This site on glyoxal reductase poses a mixed chemical problem. Its strands present hydrophobic side chains, while the surrounding loops and helices offer charged groups and backbone atoms that need polar partners. A nanobody must cover the former while satisfying the latter.

Target sequence: MPQLGVGTSTLKETAAECVKHAIGLGYRLVDAAQGYDNEAEVWYGIKESGIGRSEVFIISKVSPDAVRSGKVRESLDRTIEASGGTYVDLMLIHWPVARKVKGRWRIMEKYVDVGKIRAIGVSNFNPHHVDELLAYARIKPVVNQIKIHPYMEHQEVVGNTFAKGIQVQ

Starting nanobody sequence: QVQLAETGGGLVQPGGARTLSCAASESDFDFLRMGWYRQAPGKPRELVAEIFYNGQSYYGDSLKGRFTISRDNAANTVNLQMNNLAPEDTALYYCNALVILGSYLLRYWGQGTQVTVSS

Here is the predicted structure of the unmutated complex.
């Protein structure tokens, strides 16, 4: 059965209430990002919902600013602390940043090793960005998440045709 | 429609071993994650093990070292090798598979297969 995800890109001061409400409606995917400046509110909304942590799949993304500056460790620690200090299901590099990905990927791999991040991937990577990453990655990305086209198919189509190729993840 | 079929349950003596297997019916998905949960009578469901498409795996805290999860991505199957079984491992074991498509989470559960460890 499909479970809808809630995107948090435009949620600010009301993010906690929106996320809590969405979970009450059966949403089980929370798609967040550090660049949205609302992660603490998103996590609070999940906590207030009372749902078991394993029932929700939580995605966050490392911002280009953190990648460029090398502040990835600090950025990851903030997200994990906001989640109650346990783990995030999927952490993505939000955008490719030339020549900076390798070192930051190494840091993310360490967070997987210690169980603070369950899976790592990338977002908005072109094929050559993925090829470069695959040449040195110890832990392969599980996904390259790209923007959903506005004409992406609706609920009934999802139930019948979903996931041919998973290329848009 | 995707369906998960578990096999390998049954009665086992303490100290014994079992391999649980789960196959997804004809599926177009490369599942992001497959895994096993279990539920003993009167207890909440708990994670036993999970494994991502890239082979990264995780185990419930008390289960590490005795259980091993593996998957065959081409066959859409996941296996759980259970060694040195004890009565506390008696439970209904559920296969789970998950994929994310855009804004949708597609999560599938099997009917469960019973493992009973006699005391």
């Amino acid at each position: 059965m499909p479970q809808l995800g809630v995107g948090t890109s435009t949620l600010k001061e009301t993010a906690a209430e929106c996320v809590k409400h969405a979970i009450g409606l059966g949403y089980r995917l929370v798609d967040a990002a550090q660049g949205y400046d609302n992660e603490a509110e998103v996590w609070y909304g999940i906590k207030e919902s009372g749902i078991g942590r394993s029932e929700v799949f939580i995605i966050s993304k490392v911002s280009p600013d953190a990648v460029r500056s090398g502040k990835v460790r600090e950025s990851l620690d903030r997200t994990i602390e906001a989640s109650g200090g346990t783990y995030v299901d999927l952490m993505l590099i939000h955008w490719p940043v030339a020549r900076k990905v390798k070192g930051r990927w190494r840091i993310m791999e360490k967070y997987v090793d210690v169980g603070k991040i369950r899976a790592i991937g990338v977002s908005n990577f072109n094929p050559h960005h993925v090829d470069e990453l695959l040449a040195y990655a110890r832990i392969k990305p599980v996904v390259n998440q790209i923007k959903i086209h506005p004409y992406m198919e609706h609920q009934e189509v999802v139930g019948n045709t979903f996931a041919k190729g998973i290329q848009v993840q | 429609q995707v369906q998960l079929a578990e096999t390998g349950g049954g009665l086992v003596q303490p100290g014994g071993a079992r391999t649980l297997s789960c196959a997804a019916s004809e599926s177009d998905f490369d599942f992001l994650r497959m895994g096993w949960y279990r539920q003993a009578p009167g207890k909440p469901r708990e994670l036993v093990a999970e494994i991502f498409y890239n082979g990264q795996s995780y185990y419930g805290d008390s289960l590490k070292g005795r259980f091993t999860i593996s998957r065959d991505n081409a066959a859409n199957t996941v296996n759980l090798q259970m060694n040195n079984l004890a009565p506390e491992d008696t439970a209904l074991y559920y296969c789970n598979a998950l994929v994310i498509l855009g804004s949708y989470l597609l999560r599938y559960w099997g009917q469960g297969t019973q493992v009973t460890v006699s005391s």

All structures and binding effects here are computed, not measured. Numbering runs sequentially along each chain, without an antibody scheme. Every substitution is made in the binder, on the best design so far, called the parent.

## Design 1

True or false: with Gln56 to Trp in CDR2, the binder no longer binds as well as the parent?

Prediction: True; it is expected to bind far less well. Gln56 only grazes target Val112 and Ile139, and with Trp the binder has no reliably modelled position. The bulky ring may not fit here, though the contacts cannot establish that. The starting design remains the parent.

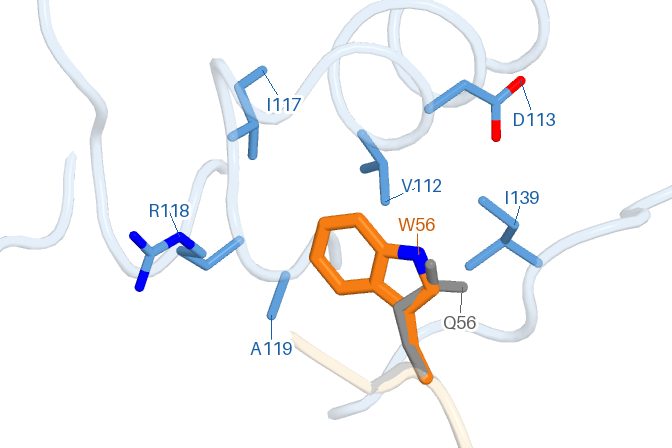
Gln56 to Trp is overlaid on the parent's pose, with the old side chain gray, the new one orange and target residues, including Val112 and Ile139, blue. These views use one predicted model apiece and draw its polar contacts as dashes; the discussion ignores those that don't recur across predictions.

## Design 2

Does the variant with Tyr58 to Phe in CDR2 and Ile100 to Leu in CDR3 bind more tightly than the parent?

Prediction: No; modelled binding is much weaker, and no dependable pose emerges. Tyr58 rests against target Arg118 and hydrogen-bonds to its backbone, using a hydroxyl that Phe lacks. Ile100 meets target Leu29 and Phe57, where Leu would present a different shape. Either substitution could be responsible, and neither is kept.

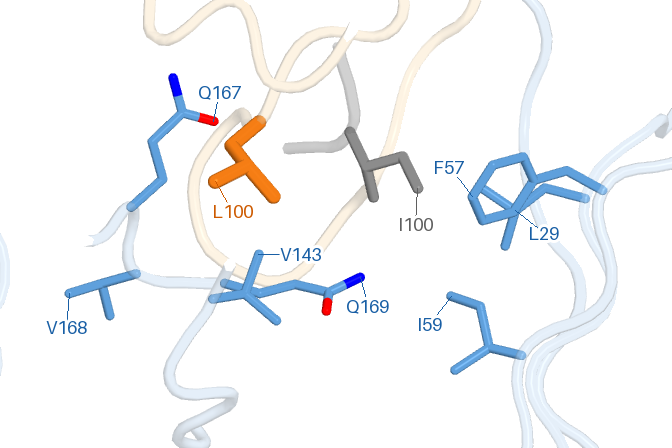
Ile100 to Leu is shown with target Leu29, Phe57 and Ile59.

## Design 3

What do Ser103 to Ala and Leu105 to Pro, both in CDR3, do to complex formation?

Prediction: Complex formation is predicted to be strongly disfavoured. In the parent, Ser103 and Leu105 pair backbone to backbone with target Gly5 and Gln3, respectively, and Leu105 also lies against target Arg28 and Leu29. The variant cannot be placed with confidence. Proline lacks an amide hydrogen and restricts the backbone, making it the likelier but unproven cause. Both are discarded.

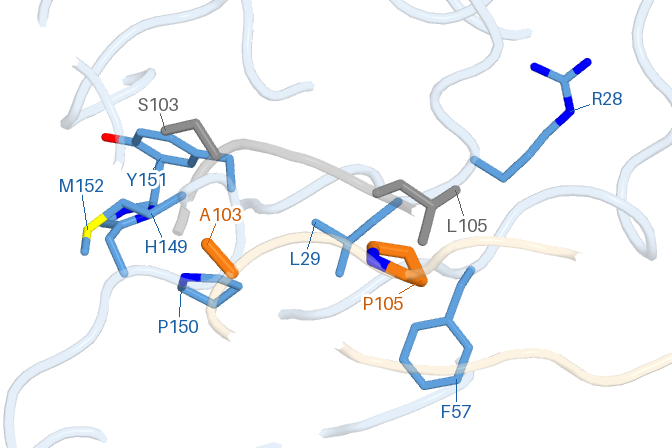
Ser103 to Ala and Leu105 to Pro appear with target Arg28, Leu29 and Phe57.

## Design 4

Would you keep or drop Tyr104 to Gln in CDR3?

Prediction: Keep it; computed binding improves. Tyr104 sits against target Leu4, whereas Gln only brushes target Leu29. However, the binder shifts, and its Arg33 gains a salt bridge with target Asp89. The benefit may therefore come from letting the binder resettle once the large ring is gone. This becomes the parent.

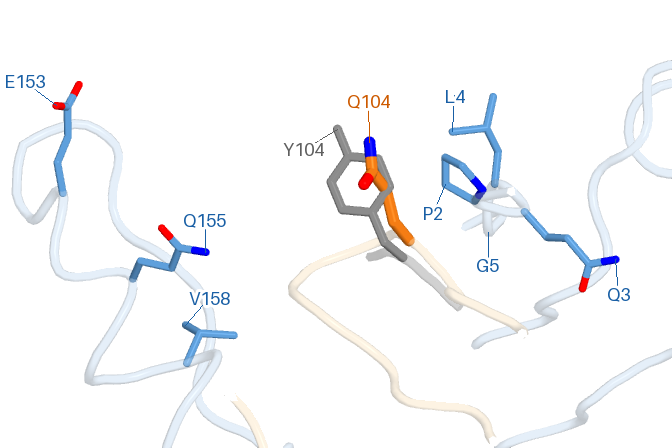
Tyr104 to Gln is shown with target Pro2, Gln3, Leu4 and Gly5.

## Design 5

Do Leu32 to Ile in CDR1 and Arg107 to Leu in CDR3 impair binding?

Prediction: No, they improve predicted binding. Position 32 keeps target Val142 and trades target Phe57 for Val143. Arg107 hardly reaches target Ser54 and Glu55, but Leu pairs its backbone with that of target Gln3 and nestles against target Arg28 and Leu29. A neutral side chain plausibly suits that positively charged neighbourhood.

The pose shifts again: binder Tyr37 gains a hydrogen bond to the backbone of target Ser54, while target Asp89 loses its salt bridge and lies near the like-charged binder Glu50. Neither substitution can take sole credit, and both carry forward.

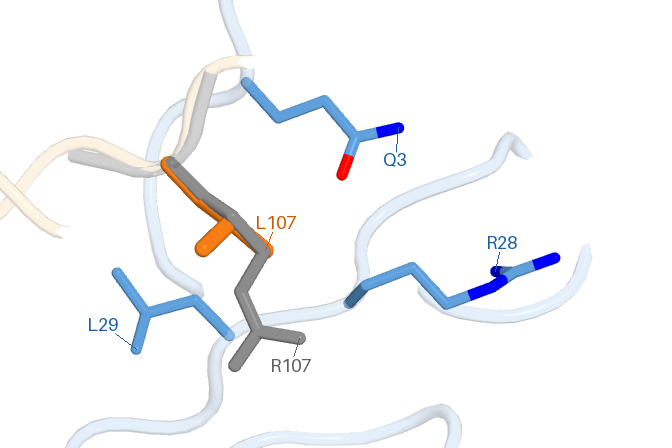
Arg107 to Leu appears with target Gln3, Arg28 and Leu29, the old binder overlaid on the new pose.

## Design 6

Would Tyr53 to Asn in CDR2 hurt how the binder sticks?

Prediction: No, it should help, according to the model. Tyr53 leans on target Phe162 and Ile166. Asn instead contacts target Val142 and hydrogen-bonds to its backbone, suggesting that a small amide fits better than a ring. Binder Asp30 also gains contact with target Gln167, and binder Ile100 exchanges target Gln145 for Gln167 and Val168. This is the new parent.

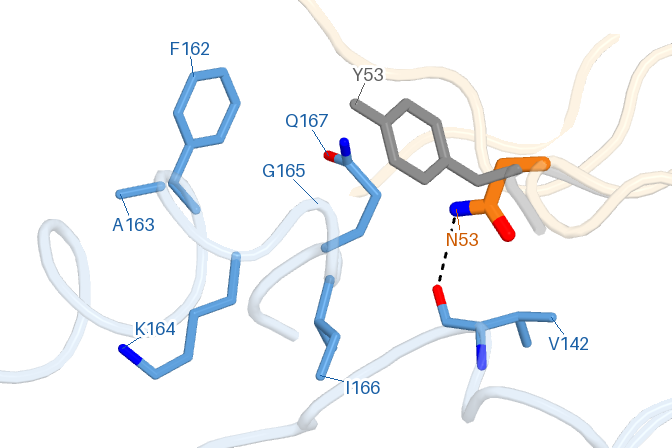
Tyr53 to Asn is shown with target Val142, Phe162 and Ile166.

## Design 7

True or false: with Leu107 to Thr in CDR3, the binder no longer matches the parent's binding?

Prediction: True; it is expected to bind less well. Leu107 has a backbone hydrogen bond with target Gln3 and presses against target Arg28, while Thr holds no stable contact. Binder Leu47 also loses its hydrogen bond to target Ser54. The shorter, more polar Thr probably cannot seat this segment as Leu does. Leu stays.

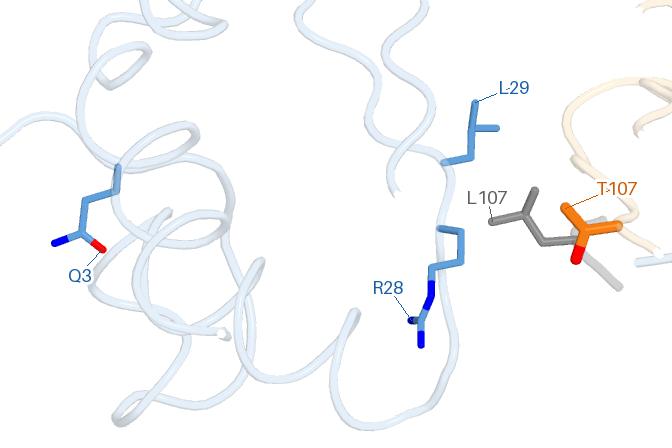
Leu107 to Thr is shown with target Gln3, Arg28 and Leu29.

## Design 8

Does the variant with Asp28 to Trp in CDR1 and Asn53 to Phe in CDR2 bind more tightly?

Prediction: No; computed binding is weaker. Asp28 only skims target Phe162, Asn53 bonds to the backbone of target Val142, and neither new ring finds a lasting contact. Losing that hydrogen bond is a plausible cause, consistent with Asn outperforming Tyr, but Trp may contribute. The parent stands.

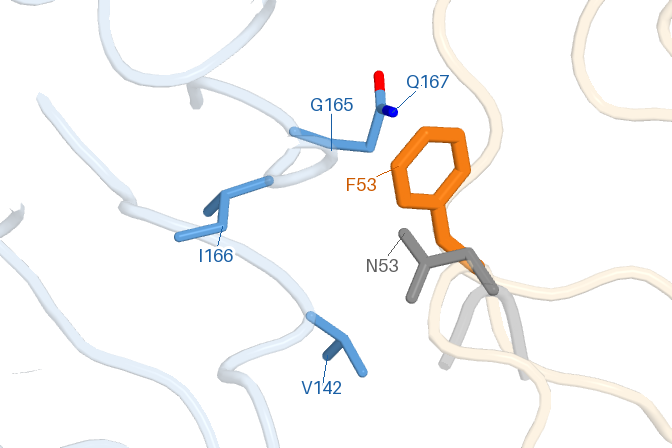
Asn53 to Phe appears with target Val142, Ile166 and Gln167.

## Design 9

How does Asp28 to Pro in CDR1 affect complex formation?

Prediction: Complex formation is predicted to be about the same. Asp's faint touch on target Phe162 disappears, and Pro makes no steady contact. Binder Asp30 and Tyr108 lose packing with target Gln167 and Met1, respectively, apparently at little cost. The substitution is not adopted.

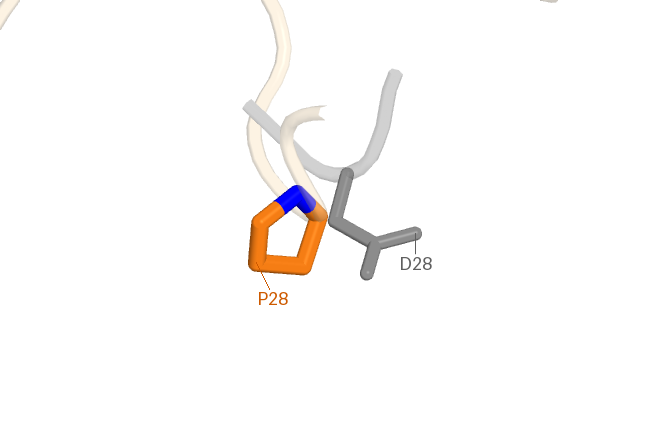
Asp28 to Pro is shown with no target residue close enough to draw.

## Design 10

Would you keep or drop Gln56 to Asn in CDR2 together with Ile100 to Leu in CDR3?

Prediction: Either way, modelled binding hardly shifts. Asn, like Gln, grazes target Val112, Arg118 and Ile139. Position 100 moves from target Gln167, Val168 and Gln169 to Val143. Tolerance of Leu here casts suspicion on Tyr58 to Phe in Design 2, although the pose has since changed. The parent is retained.

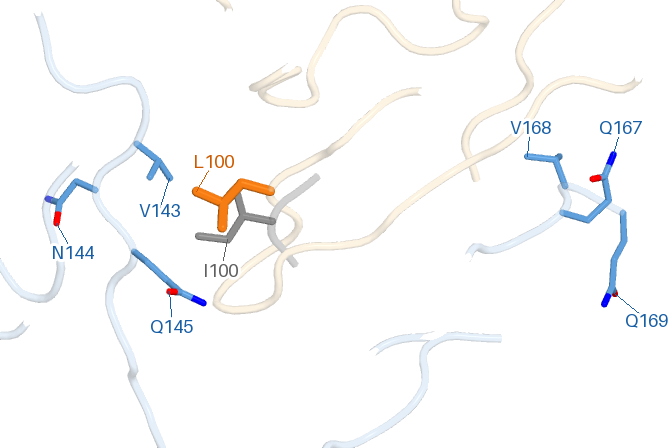
Ile100 to Leu appears with target Val143, Gln167, Val168 and Gln169.

## Design 11

Does Leu105 to Ile in CDR3 impair binding?

Prediction: No; predicted binding is left intact. Both isomers contact target Ile59, and Ile exchanges target Gln169 for Leu29 and Gln145. Binder Ser103 loses its hydrogen bond to target Gln169, while binder Leu106 gains target Pro2. This patch seems to accept either hydrophobic shape, and Leu remains.

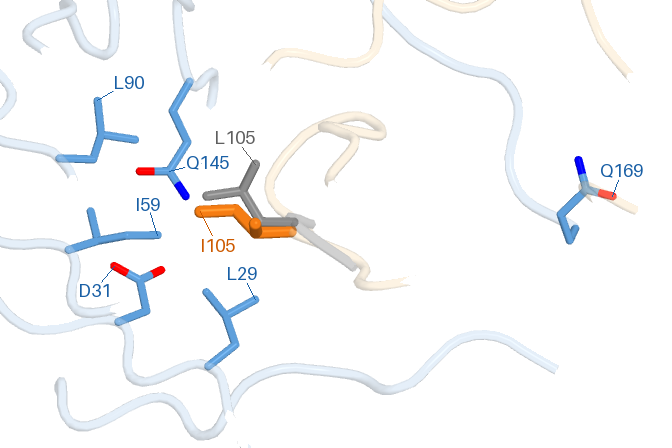
Leu105 to Ile is shown with target Leu29, Ile59, Gln145 and Gln169.

## Design 12

Would Ser103 to Gln in CDR3 hurt how the binder sticks?

Prediction: No real effect is expected. Both residues hydrogen-bond to target Gln169 through their backbone, which does not require serine's hydroxyl. Packing moves from target Gln169 to Lys147 without evident benefit, so Ser stays.

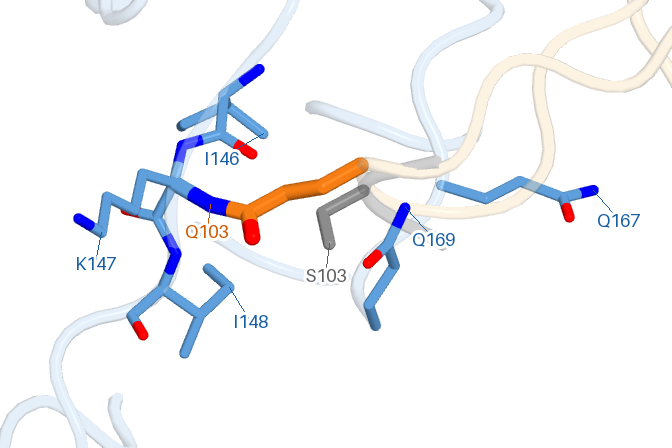
Ser103 to Gln appears with target Lys147 and Gln169.

## Design 13

True or false: with Val99 to Tyr and Ser103 to Arg in CDR3, binding falls short of the parent's?

Prediction: False; the variant is modelled to bind about as well. Position 99 has no consistent contact as Val or Tyr. Arg103 gives up the bond to target Gln169 and only brushes target residues such as Asp31 and Lys147. A new backbone bond between binder Leu105 and target Gly5 may compensate. Neither substitution carries forward.

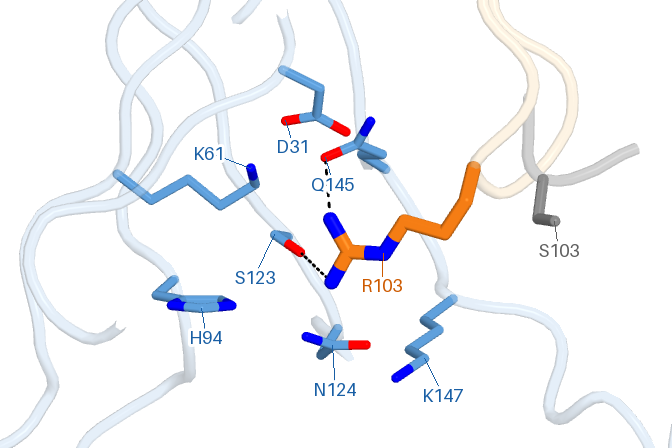
Ser103 to Arg is shown with target Asp31, Asn124, Gln145 and Lys147.

## Design 14

Does Tyr108 to Arg in CDR3 make the binder hold more tightly?

Prediction: No, computed binding is essentially unchanged. Tyr108 lies against target Met1 and Pro2, whereas Arg finds no steady partner. Packing at this end of the target chain appears to add little. The parent is unchanged.

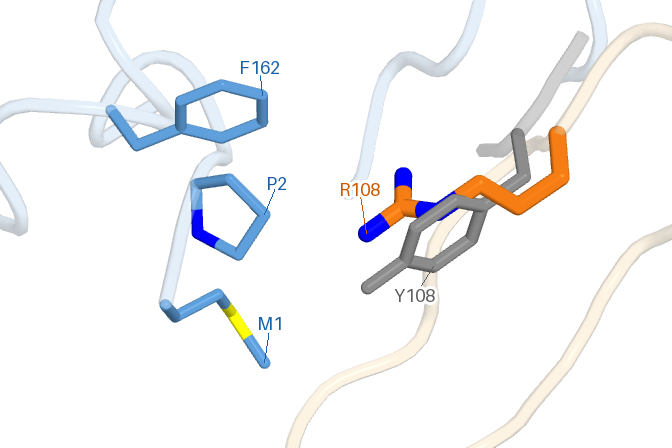
Tyr108 to Arg appears with target Met1, Pro2 and Phe162.

## Design 15

What happens to complex formation with Asp28 to Met and Phe31 to Leu in CDR1?

Prediction: It is predicted to be largely unaffected. Asp28 and Phe31 make only glancing contact with target Phe162 and Gln167, respectively, and neither replacement engages the target steadily. There is probably little to lose here. Neither is retained.

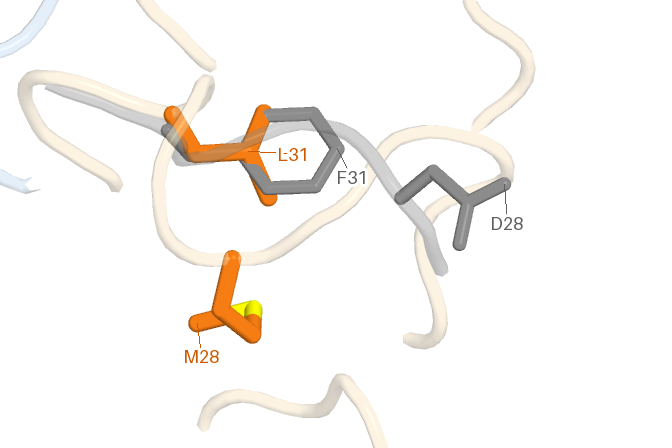
Asp28 to Met and Phe31 to Leu appear with no target residue near enough to draw.

## Design 16

Would you keep or drop Ile100 to Leu with Gln104 to Thr in CDR3?

Prediction: Either would do; expected binding is similar. Leu100 again leaves target residues 167 to 169 for Val143. Thr104 loses Gln's backbone bond to target Gln169 and lightly touches target Leu4. Other contacts vanish too, so the contacts do not explain why the outcome holds. The parent stays.

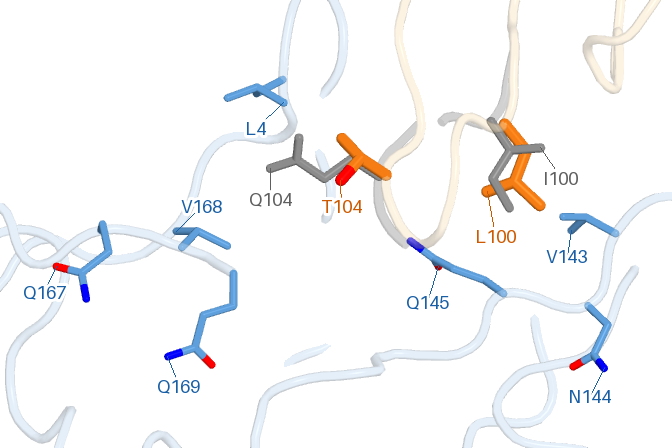
Ile100 to Leu and Gln104 to Thr are shown with target Leu4, Val143 and Gln169.

## Design 17

Does Asp30 to Asn in CDR1 impair binding?

Prediction: No; modelled binding is preserved. Asp30 contacts target Phe162 and Gln167, bonding to the latter through its backbone, while neutral Asn has no persistent contact. Binder Ile100 moves onto target Val143 and Gln145, perhaps offsetting the loss. Asp is kept.

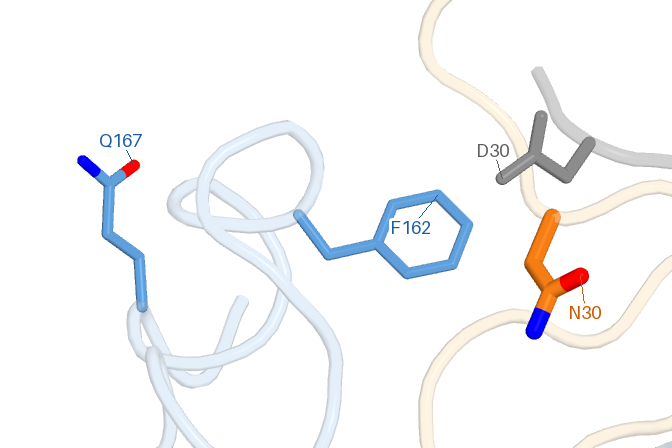
Asp30 to Asn appears with target Phe162 and Gln167.

## What the target wants

The overall best is Design 6, which carries Leu32 to Ile, Tyr53 to Asn, Tyr104 to Gln and Arg107 to Leu. It is predicted to bind far better than the start, with a confidently modelled interface.

Final sequence: QVQLAETGGGLVQPGGARTLSCAASESDFDFIRMGWYRQAPGKPRELVAEIFNNGQSYYGDSLKGRFTISRDNAANTVNLQMNNLAPEDTALYYCNALVILGSQLLLYWGQGTQVTVSS

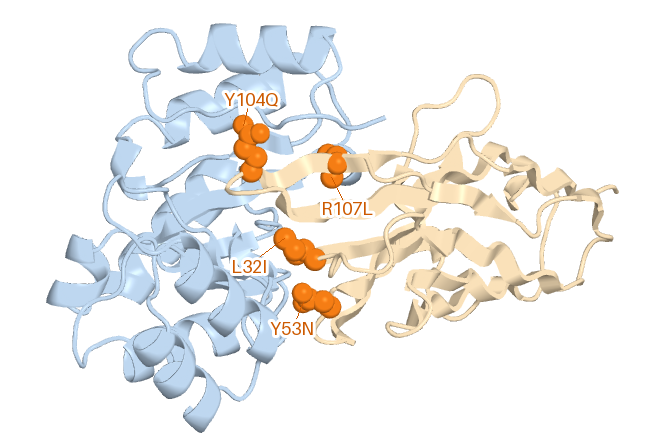
The final complex shows the target in pale blue, the binder in pale orange and the substituted side chains as orange spheres.

The predictions favour hydrophobic cover for the target's strands. Binder Ile32 and Phe52 meet target Val142, binder Phe52 and Leu98 cover target Phe57, and binder Leu105 reaches target Ile59. In this pose, either Leu or Ile serves at binder positions 100 and 105.

Around that core, they favour hydrogen bonds to the target's backbone: binder Asn53 to Val142, Asn54 to Lys140, Tyr58 to Arg118 and Leu107 to Gln3. Binder position 53 does best with a small amide, 107 prefers Leu to Thr, and 104 prefers Gln to Tyr. Salt bridges join binder Arg45 and Glu50 to target Glu55 and Arg118, respectively, though no substitution tests them. The substitutions tried at binder positions 30, 31, 99 and 108 leave predicted binding about the same.

The predictions argue against Trp at binder position 56, aromatic rings at 53 and Thr at 107. Pro at 105 and loss of the Tyr58 hydroxyl also look risky, although that evidence comes only from paired substitutions.